# Editing an antibody against a Trueperella tail assembly chaperone

One target phenylalanine sat at the centre of this site, with three heavy-chain loops gathered around its ring and backbone. It belonged to a tail assembly chaperone from Trueperella, and the binder was an antibody Fv. All structures and outcomes here were computed by a prediction model, and none was checked by experiment.

Target sequence: MAKKTNTATADVKPVVHAKTDLFTYDTDMGPIRLPYLENVPVRILEDHAEDPFPVFLAAVLEEFLDEEATKIRREMTIHEFNTMIDKWVADSGLTLGESGALAS

Starting design: VH: QVQLVQSGAEVKKPGASVKVSCKASGYFFLSSYIHWVRQAPGQGLEWMGRIEPVFNRIKYAPRLQDRVTMTRDTSTSTVYMELSSLRSEDTAVYYCAREPGLYLFPLDEGMYWGQGTTVTVSS VL: DVVMTQSPLSLPVTLGQPASISCKSSQSLEELKYPSELNWFQQRPGQSPRRLIYKTSNRDSGVPDRFSGSGSGTDFTLKISRVEAEDVGVYYCMQQSFKTATFGQGTRLEIK

Here is the predicted structure of the unmutated complex.
Amino acid sequence: MAKKTNTATADVKPVVHAKTDLFTYDTDMGPIRLPYLENVPVRILEDHAEDPFPVFLAAVLEEFLDEEATKIRREMTIHEFNTMIDKWVADSGLTLGESGALAS
Amino acid sequence: QVQLVQSGAEVKKPGASVKVSCKASGYFFLSSYIHWVRQAPGQGLEWMGRIEPVFNRIKYAPRLQDRVTMTRDTSTSTVYMELSSLRSEDTAVYYCAREPGLYLFPLDEGMYWGQGTTVTVSS
Amino acid sequence: DVVMTQSPLSLPVTLGQPASISCKSSQSLEELKYPSELNWFQQRPGQSPRRLIYKTSNRDSGVPDRFSGSGSGTDFTLKISRVEAEDVGVYYCMQQSFKTATFGQGTRLEIK
Repeated sequence: MAKKTNTATADVKPVVHAKTDLFTYDTDMGPIRLPYLENVPVRILEDHAEDPFPVFLAAVLEEFLDEEATKIRREMTIHEFNTMIDKWVADSGLTLGESGALAS
Repeated sequence: QVQLVQSGAEVKKPGASVKVSCKASGYFFLSSYIHWVRQAPGQGLEWMGRIEPVFNRIKYAPRLQDRVTMTRDTSTSTVYMELSSLRSEDTAVYYCAREPGLYLFPLDEGMYWGQGTTVTVSS
Repeated sequence: DVVMTQSPLSLPVTLGQPASISCKSSQSLEELKYPSELNWFQQRPGQSPRRLIYKTSNRDSGVPDRFSGSGSGTDFTLKISRVEAEDVGVYYCMQQSFKTATFGQGTRLEIK
């Protein structure tokens, strides 16, 4: 039987993020903004090519969160933080054409 | 509920290849690493490698790196392990196993295993 | 490469008695280039492996409290405070990092 996906993921129109577009996650303490994964500089991925994703994530947060966003992040619950990371990964262009697999 | 469902048993001749699938459900597929582990009859567990689906980054056990290929298809939440140039020594049960890999602060450290796929290599 | 060595390889135990399994690594897990952790697995006859302990001493979900792990550096131990019939199987330690993982050779626990 064919896979559950019906209007196959090949028909998904990719969202193109401009290089300067930012993923924005709103909290009751204000927004956190990050570059989408496809717009993170290649050097950061290269510097962490042998590192697990959380180490790469820590480097991105350190470079791109300003002081106010860092204060917000430090007060988030673990559940809220992990939810933000899920959404960031899901919304990024690296995964948009294939994001249908996230729920199937 | 996290589930890993593997493809069915395979019988192969020496020199052939086998491709085993592992379909994940019940969690955010990109949030995890998938390991492949095999066990020859009467033997212990042997780690074969691991795939990180988010960036498609793969590490292979050095002993097998020349013959094993791991891939993933995020549209079907499935990872694959292909072992080429099969020998009788490759007869084993092959397992996939999931653990979290996306989070700085994972809340569920749970490791979940597929049911295993028996691969028999005989002439 | 990190080699994990278990002892004993065969462990007959009387029901209700304690059991202890040793696992030694060829290199200190605290001194490796990449962060490494020590995990313990149980494989009952005819079943997939099941993780019991992760990061040396943390019990996985649903693992009875009679199982405990301890150790550091190169020396690690899995203890079962009172062996039950359902504990029959093979026990493996595993060193794990992002780069590689290595199992010990296994300890077969049997009821004598």

Residues are numbered sequentially along each chain, which makes that phenylalanine Phe53. Each trial made one edit to the baseline, the best design up to that point.

## Trial 1: heavy F105Y

Heavy F105Y added a hydroxyl to a CDR-H3 ring that lay against target Ile78 and Phe81, with its backbone hydrogen-bonded to target Asn82. The variant was superior by the score and became the baseline. Tyr105 kept all those contacts. In later structures it also hydrogen-bonded to target Arg73, a possible source of the gain, though that bond was not established here.

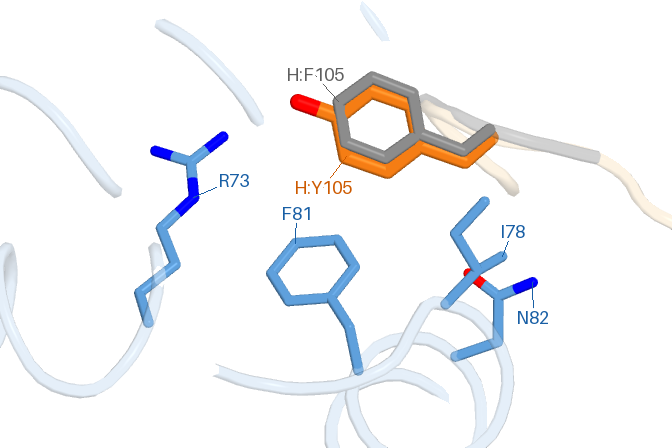
Heavy F105Y, with the old side chain gray, the new one orange, and target Arg73, Ile78, Phe81 and Asn82 blue. In every panel, a dashed line is a polar contact in that particular model; the text counts only contacts that most of the models share.

## Trial 2: light F98H

In CDR-L3, light F98H replaced a ring resting on target Glu50, Asp51 and Pro52. The model rated this design far less likely to bind. His98 only grazed Glu50, and the pose shifted. The smaller, more polar ring probably covered this target loop poorly.

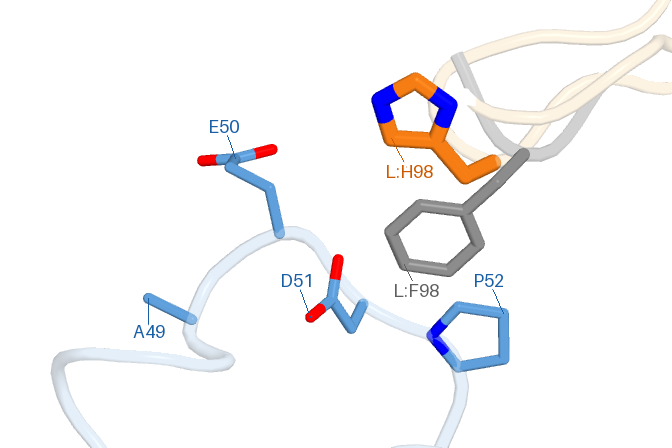
Light F98H beside target Ala49, Glu50, Asp51 and Pro52.

## Trial 3: heavy G101V

Heavy G101V put a branched side chain on a CDR-H3 glycine that had brushed target Phe53 and Pro54. By the score, the result was far inferior. The model could no longer place the antibody reliably. Valine may have crowded the site or disfavored a backbone shape open to glycine.

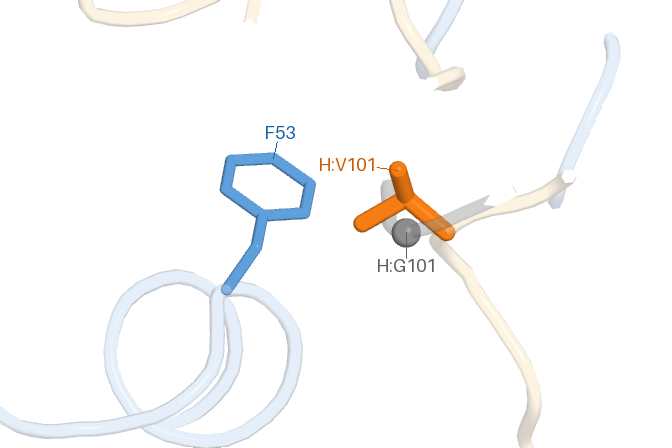
Heavy G101V near target Phe53.

## Trial 4: heavy E52R

Heavy E52R reversed the charge of a CDR-H2 glutamate in marginal contact with target Pro52 and Phe53. Binding became far less likely, by the model, and no dependable pose emerged. In the starting design, Glu52 had hydrogen-bonded to the backbone of target Phe53. Arginine, a longer side chain that donates hydrogen bonds, presumably could not fill an acceptor's role.

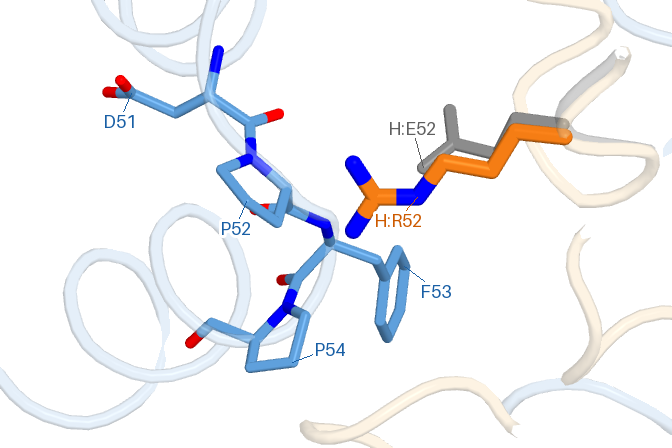
Heavy E52R laid onto the earlier pose, with target Asp51, Pro52, Phe53 and Pro54.

## Trial 5: heavy Y33I

Heavy Y33I removed a CDR-H1 tyrosine that hydrogen-bonded to the backbone of target Phe53. This design scored far below the baseline, and its placement was uncertain. Isoleucine lacks both the hydroxyl and the ring, and either loss could have mattered.

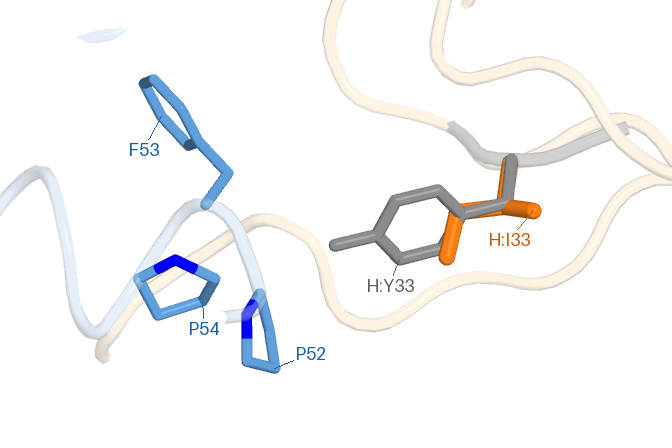
Heavy Y33I next to target Pro52, Phe53 and Pro54.

## Trial 6: heavy L102R

Heavy L102R introduced a charge where a CDR-H3 leucine nestled among target Phe53, Ile85 and Val89. The model judged the variant far less likely to bind and found no convincing pose. Those three nonpolar side chains probably offered nothing to compensate for burying a charge.

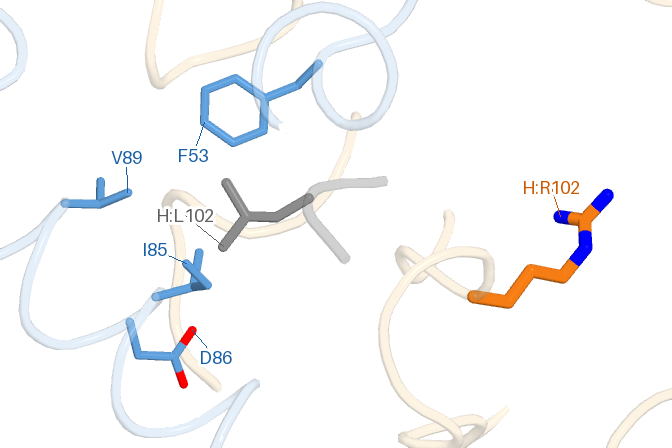
Heavy L102R superimposed on the earlier pose, among target Phe53, Ile85, Asp86 and Val89.

## Trial 7: heavy F55L

Heavy F55L trimmed a CDR-H2 residue that touched target Leu37, Leu45, Phe53 and Phe56. By the model, the design was more likely to bind, and the edit joined heavy F105Y in the baseline. Leu55 lost Leu45 but kept the other partners. A smaller, flexible hydrophobic side chain may have fitted more comfortably, although the contacts alone did not explain the gain.

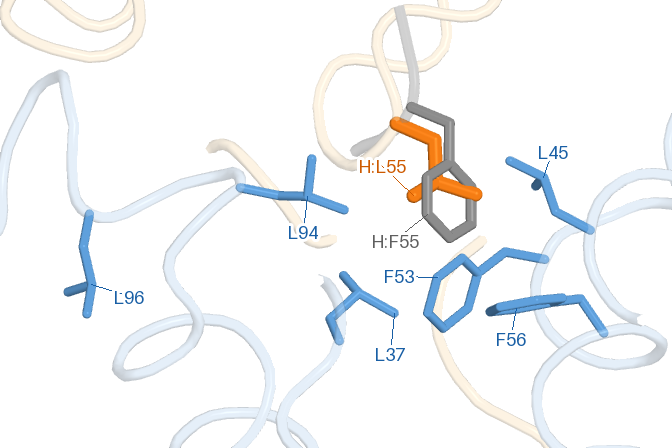
Heavy F55L with target Leu37, Leu45, Phe53, Phe56, Leu94 and Leu96.

## Trial 8: heavy N56G

Heavy N56G deleted the side chain of a CDR-H2 asparagine that had no consistent target contact. It proved far inferior by the score. Gly56 made only glancing contact with target Ser99, Gly100 and Leu102, which did not account for the drop. Glycine may have made the loop too flexible.

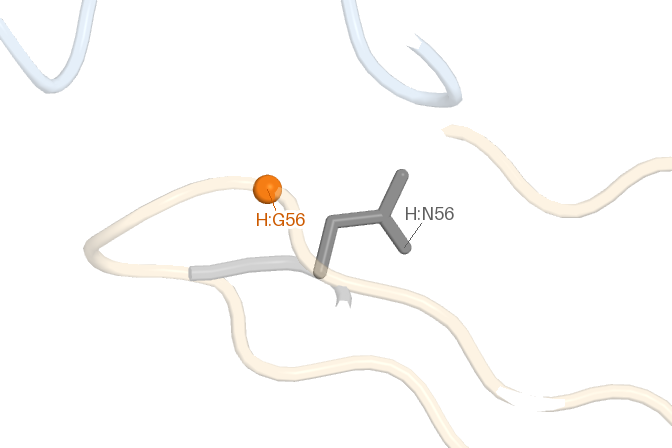
Heavy N56G, with no target residue close enough to draw.

## Trial 9: heavy Y103Q

Heavy Y103Q replaced a CDR-H3 tyrosine that leaned on target Asn82 and Asp86 and hydrogen-bonded to the latter. The variant was less likely to bind, by the model. Gln103 retained only Asn82, the pose moved, and heavy Leu104 lost contact with target Leu57. Glutamine apparently could not reproduce tyrosine's reach to Asp86.

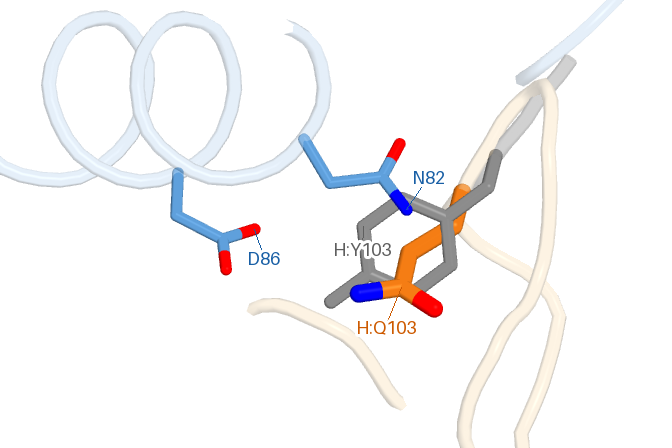
Heavy Y103Q beside target Asn82 and Asp86.

## Trial 10: heavy L107N

Further along CDR-H3, heavy L107N changed a leucine lying against target Ile78 and His79. The score put it far behind the baseline, and the model could not settle on a pose. Asparagine is similar in size but polar, which suggested that this spot needed hydrophobic contact.

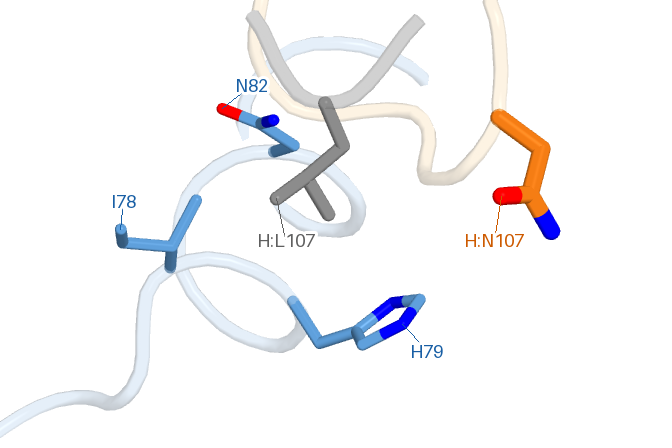
Heavy L107N laid onto the earlier pose, near target Ile78, His79 and Asn82.

## Trial 11: heavy P53L

Heavy P53L exchanged a CDR-H2 proline that made no lasting contact with the target. The design came out superior by the score, so this edit was carried forward with heavy F105Y and F55L. Leu53 had no stable target contact either, but neighboring heavy Glu52 regained its hydrogen bond to the backbone of target Phe53. Removing proline's constraint may have let the loop position that glutamate better.

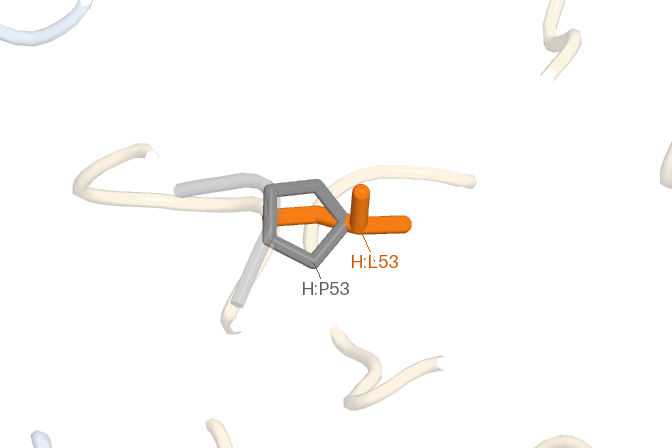
Heavy P53L, with the old binder laid onto the new pose and no target residue near enough to draw.

## Trial 12: heavy F28I

In CDR-H1, heavy F28I replaced a ring spanning target Asp86, Val89 and Ala90. The model considered binding less likely. Ile28 touched only Asp86, and heavy Tyr105 lost its hydrogen bond to target Arg73. Isoleucine, though hydrophobic, seemed too short to cover this stretch of helix.

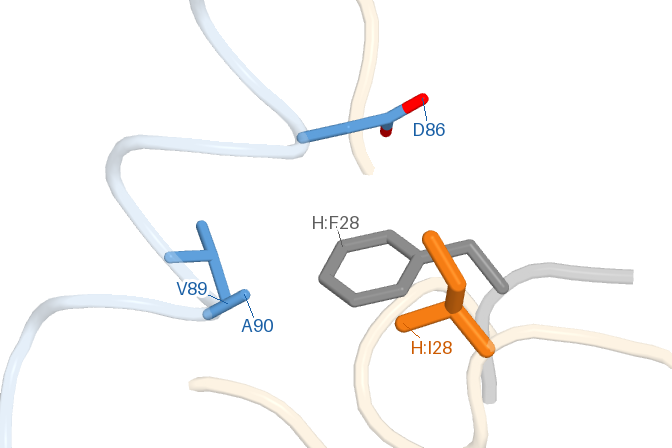
Heavy F28I against target Asp86, Val89 and Ala90.

## Trial 13: heavy G101L

Heavy G101L placed leucine at the CDR-H3 glycine that skimmed target Phe53 and Pro54. The outcome was far inferior by the score. Leu101 did press against Phe53, and heavy Tyr105 gained packing with target Asn82, but the pose shifted. Heavy Leu102 lost target Val89, while heavy Tyr103 lost its Asn82 contact and its hydrogen bond to target Asp86. Together with the valine result, this suggested that the loop needed glycine's small size or backbone freedom.

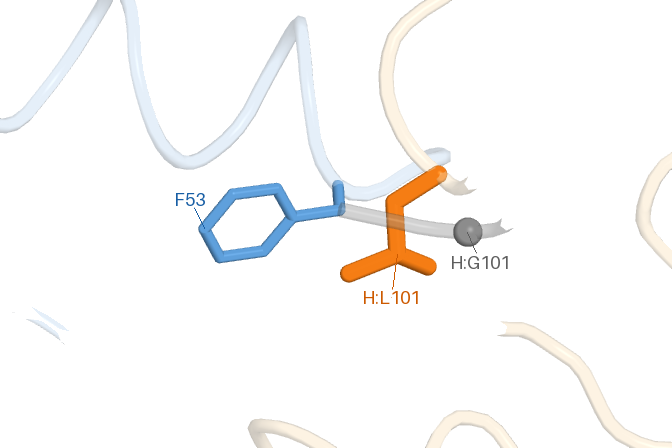
Heavy G101L next to target Phe53.

## Trial 14: heavy Y105S

Heavy Y105S shortened the CDR-H3 tyrosine that covered target Ile78 and Phe81, hydrogen-bonded to Arg73 and held Asn82 through its backbone. By the model, this variant was far less likely to bind, and it had no trustworthy pose. Serine kept a hydroxyl, but both phenylalanine and tyrosine had supported the interface here, so the ring was probably the essential part.

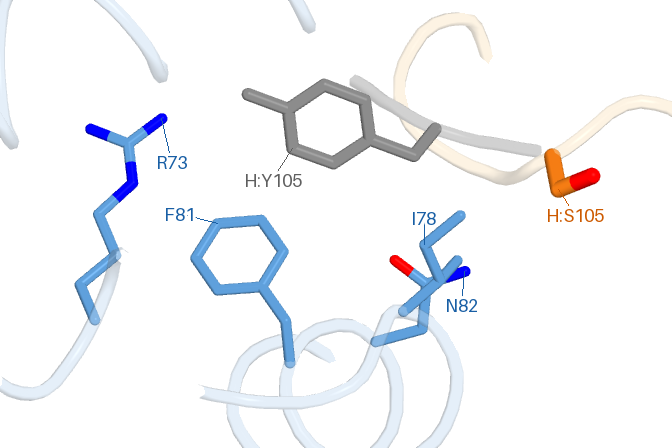
Heavy Y105S superimposed on the earlier pose, with target Arg73, Ile78, Phe81 and Asn82.

## Trial 15: heavy Y103N

Heavy Y103N put a short amide in place of the CDR-H3 tyrosine that contacted target Asn82 and hydrogen-bonded to Asp86. It was inferior to the baseline by the score. Asn103 kept only Asn82. Heavy Leu30 picked up target Thr95, but heavy Tyr105 lost its bond to target Arg73. As with glutamine, the likely cost was the missing ring and its link to Asp86.

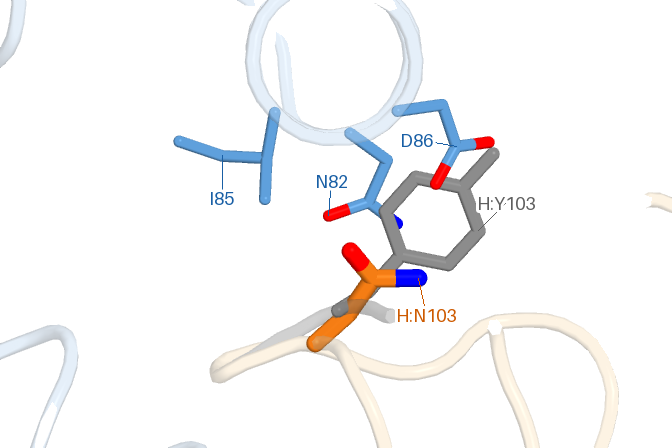
Heavy Y103N near target Asn82, Ile85 and Asp86.

## The final design: heavy P53L, F55L and F105Y

The best design was the one from trial 11. It was far superior to the start by the score, and its interface was predicted with confidence.

Final design: VH: QVQLVQSGAEVKKPGASVKVSCKASGYFFLSSYIHWVRQAPGQGLEWMGRIELVLNRIKYAPRLQDRVTMTRDTSTSTVYMELSSLRSEDTAVYYCAREPGLYLYPLDEGMYWGQGTTVTVSS VL: DVVMTQSPLSLPVTLGQPASISCKSSQSLEELKYPSELNWFQQRPGQSPRRLIYKTSNRDSGVPDRFSGSGSGTDFTLKISRVEAEDVGVYYCMQQSFKTATFGQGTRLEIK

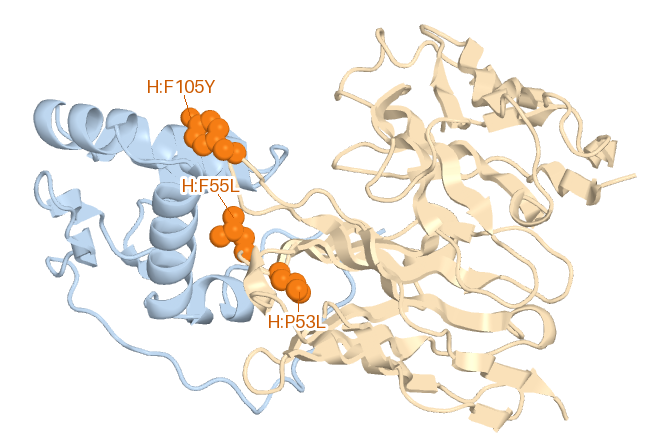
The whole final complex, with the target pale blue, the binder pale orange, and heavy Leu53, Leu55 and Tyr105 as orange spheres.

## What this target wants from a binder

The predictions favored hydrophobic cover around target Phe53, with leucines at heavy 55 and 102. Along the target helix from Ile78 to Ala90, they favored leucine at heavy 107 and aromatic rings at heavy 28, 103 and 105. Tyrosine suited the last two, reaching target Asp86 and Arg73 respectively. The target loop from Glu50 to Pro52 was better served by light Phe98 than by histidine. Heavy Lys59 and light Lys99 formed salt bridges to target Glu50, though neither was varied.

Residues with little packing mattered too. The model preferred heavy Tyr33 and Glu52, each seen bonding to the Phe53 backbone in some structures, along with heavy Leu53, Asn56 and Gly101, which may have shaped their loops.

The changes to avoid, by these predictions, were arginine at heavy 52 or 102, bulk at heavy 101, glycine at heavy 56, a polar residue at heavy 107, and smaller nonaromatic replacements for the rings at heavy 28, 33, 103 and 105.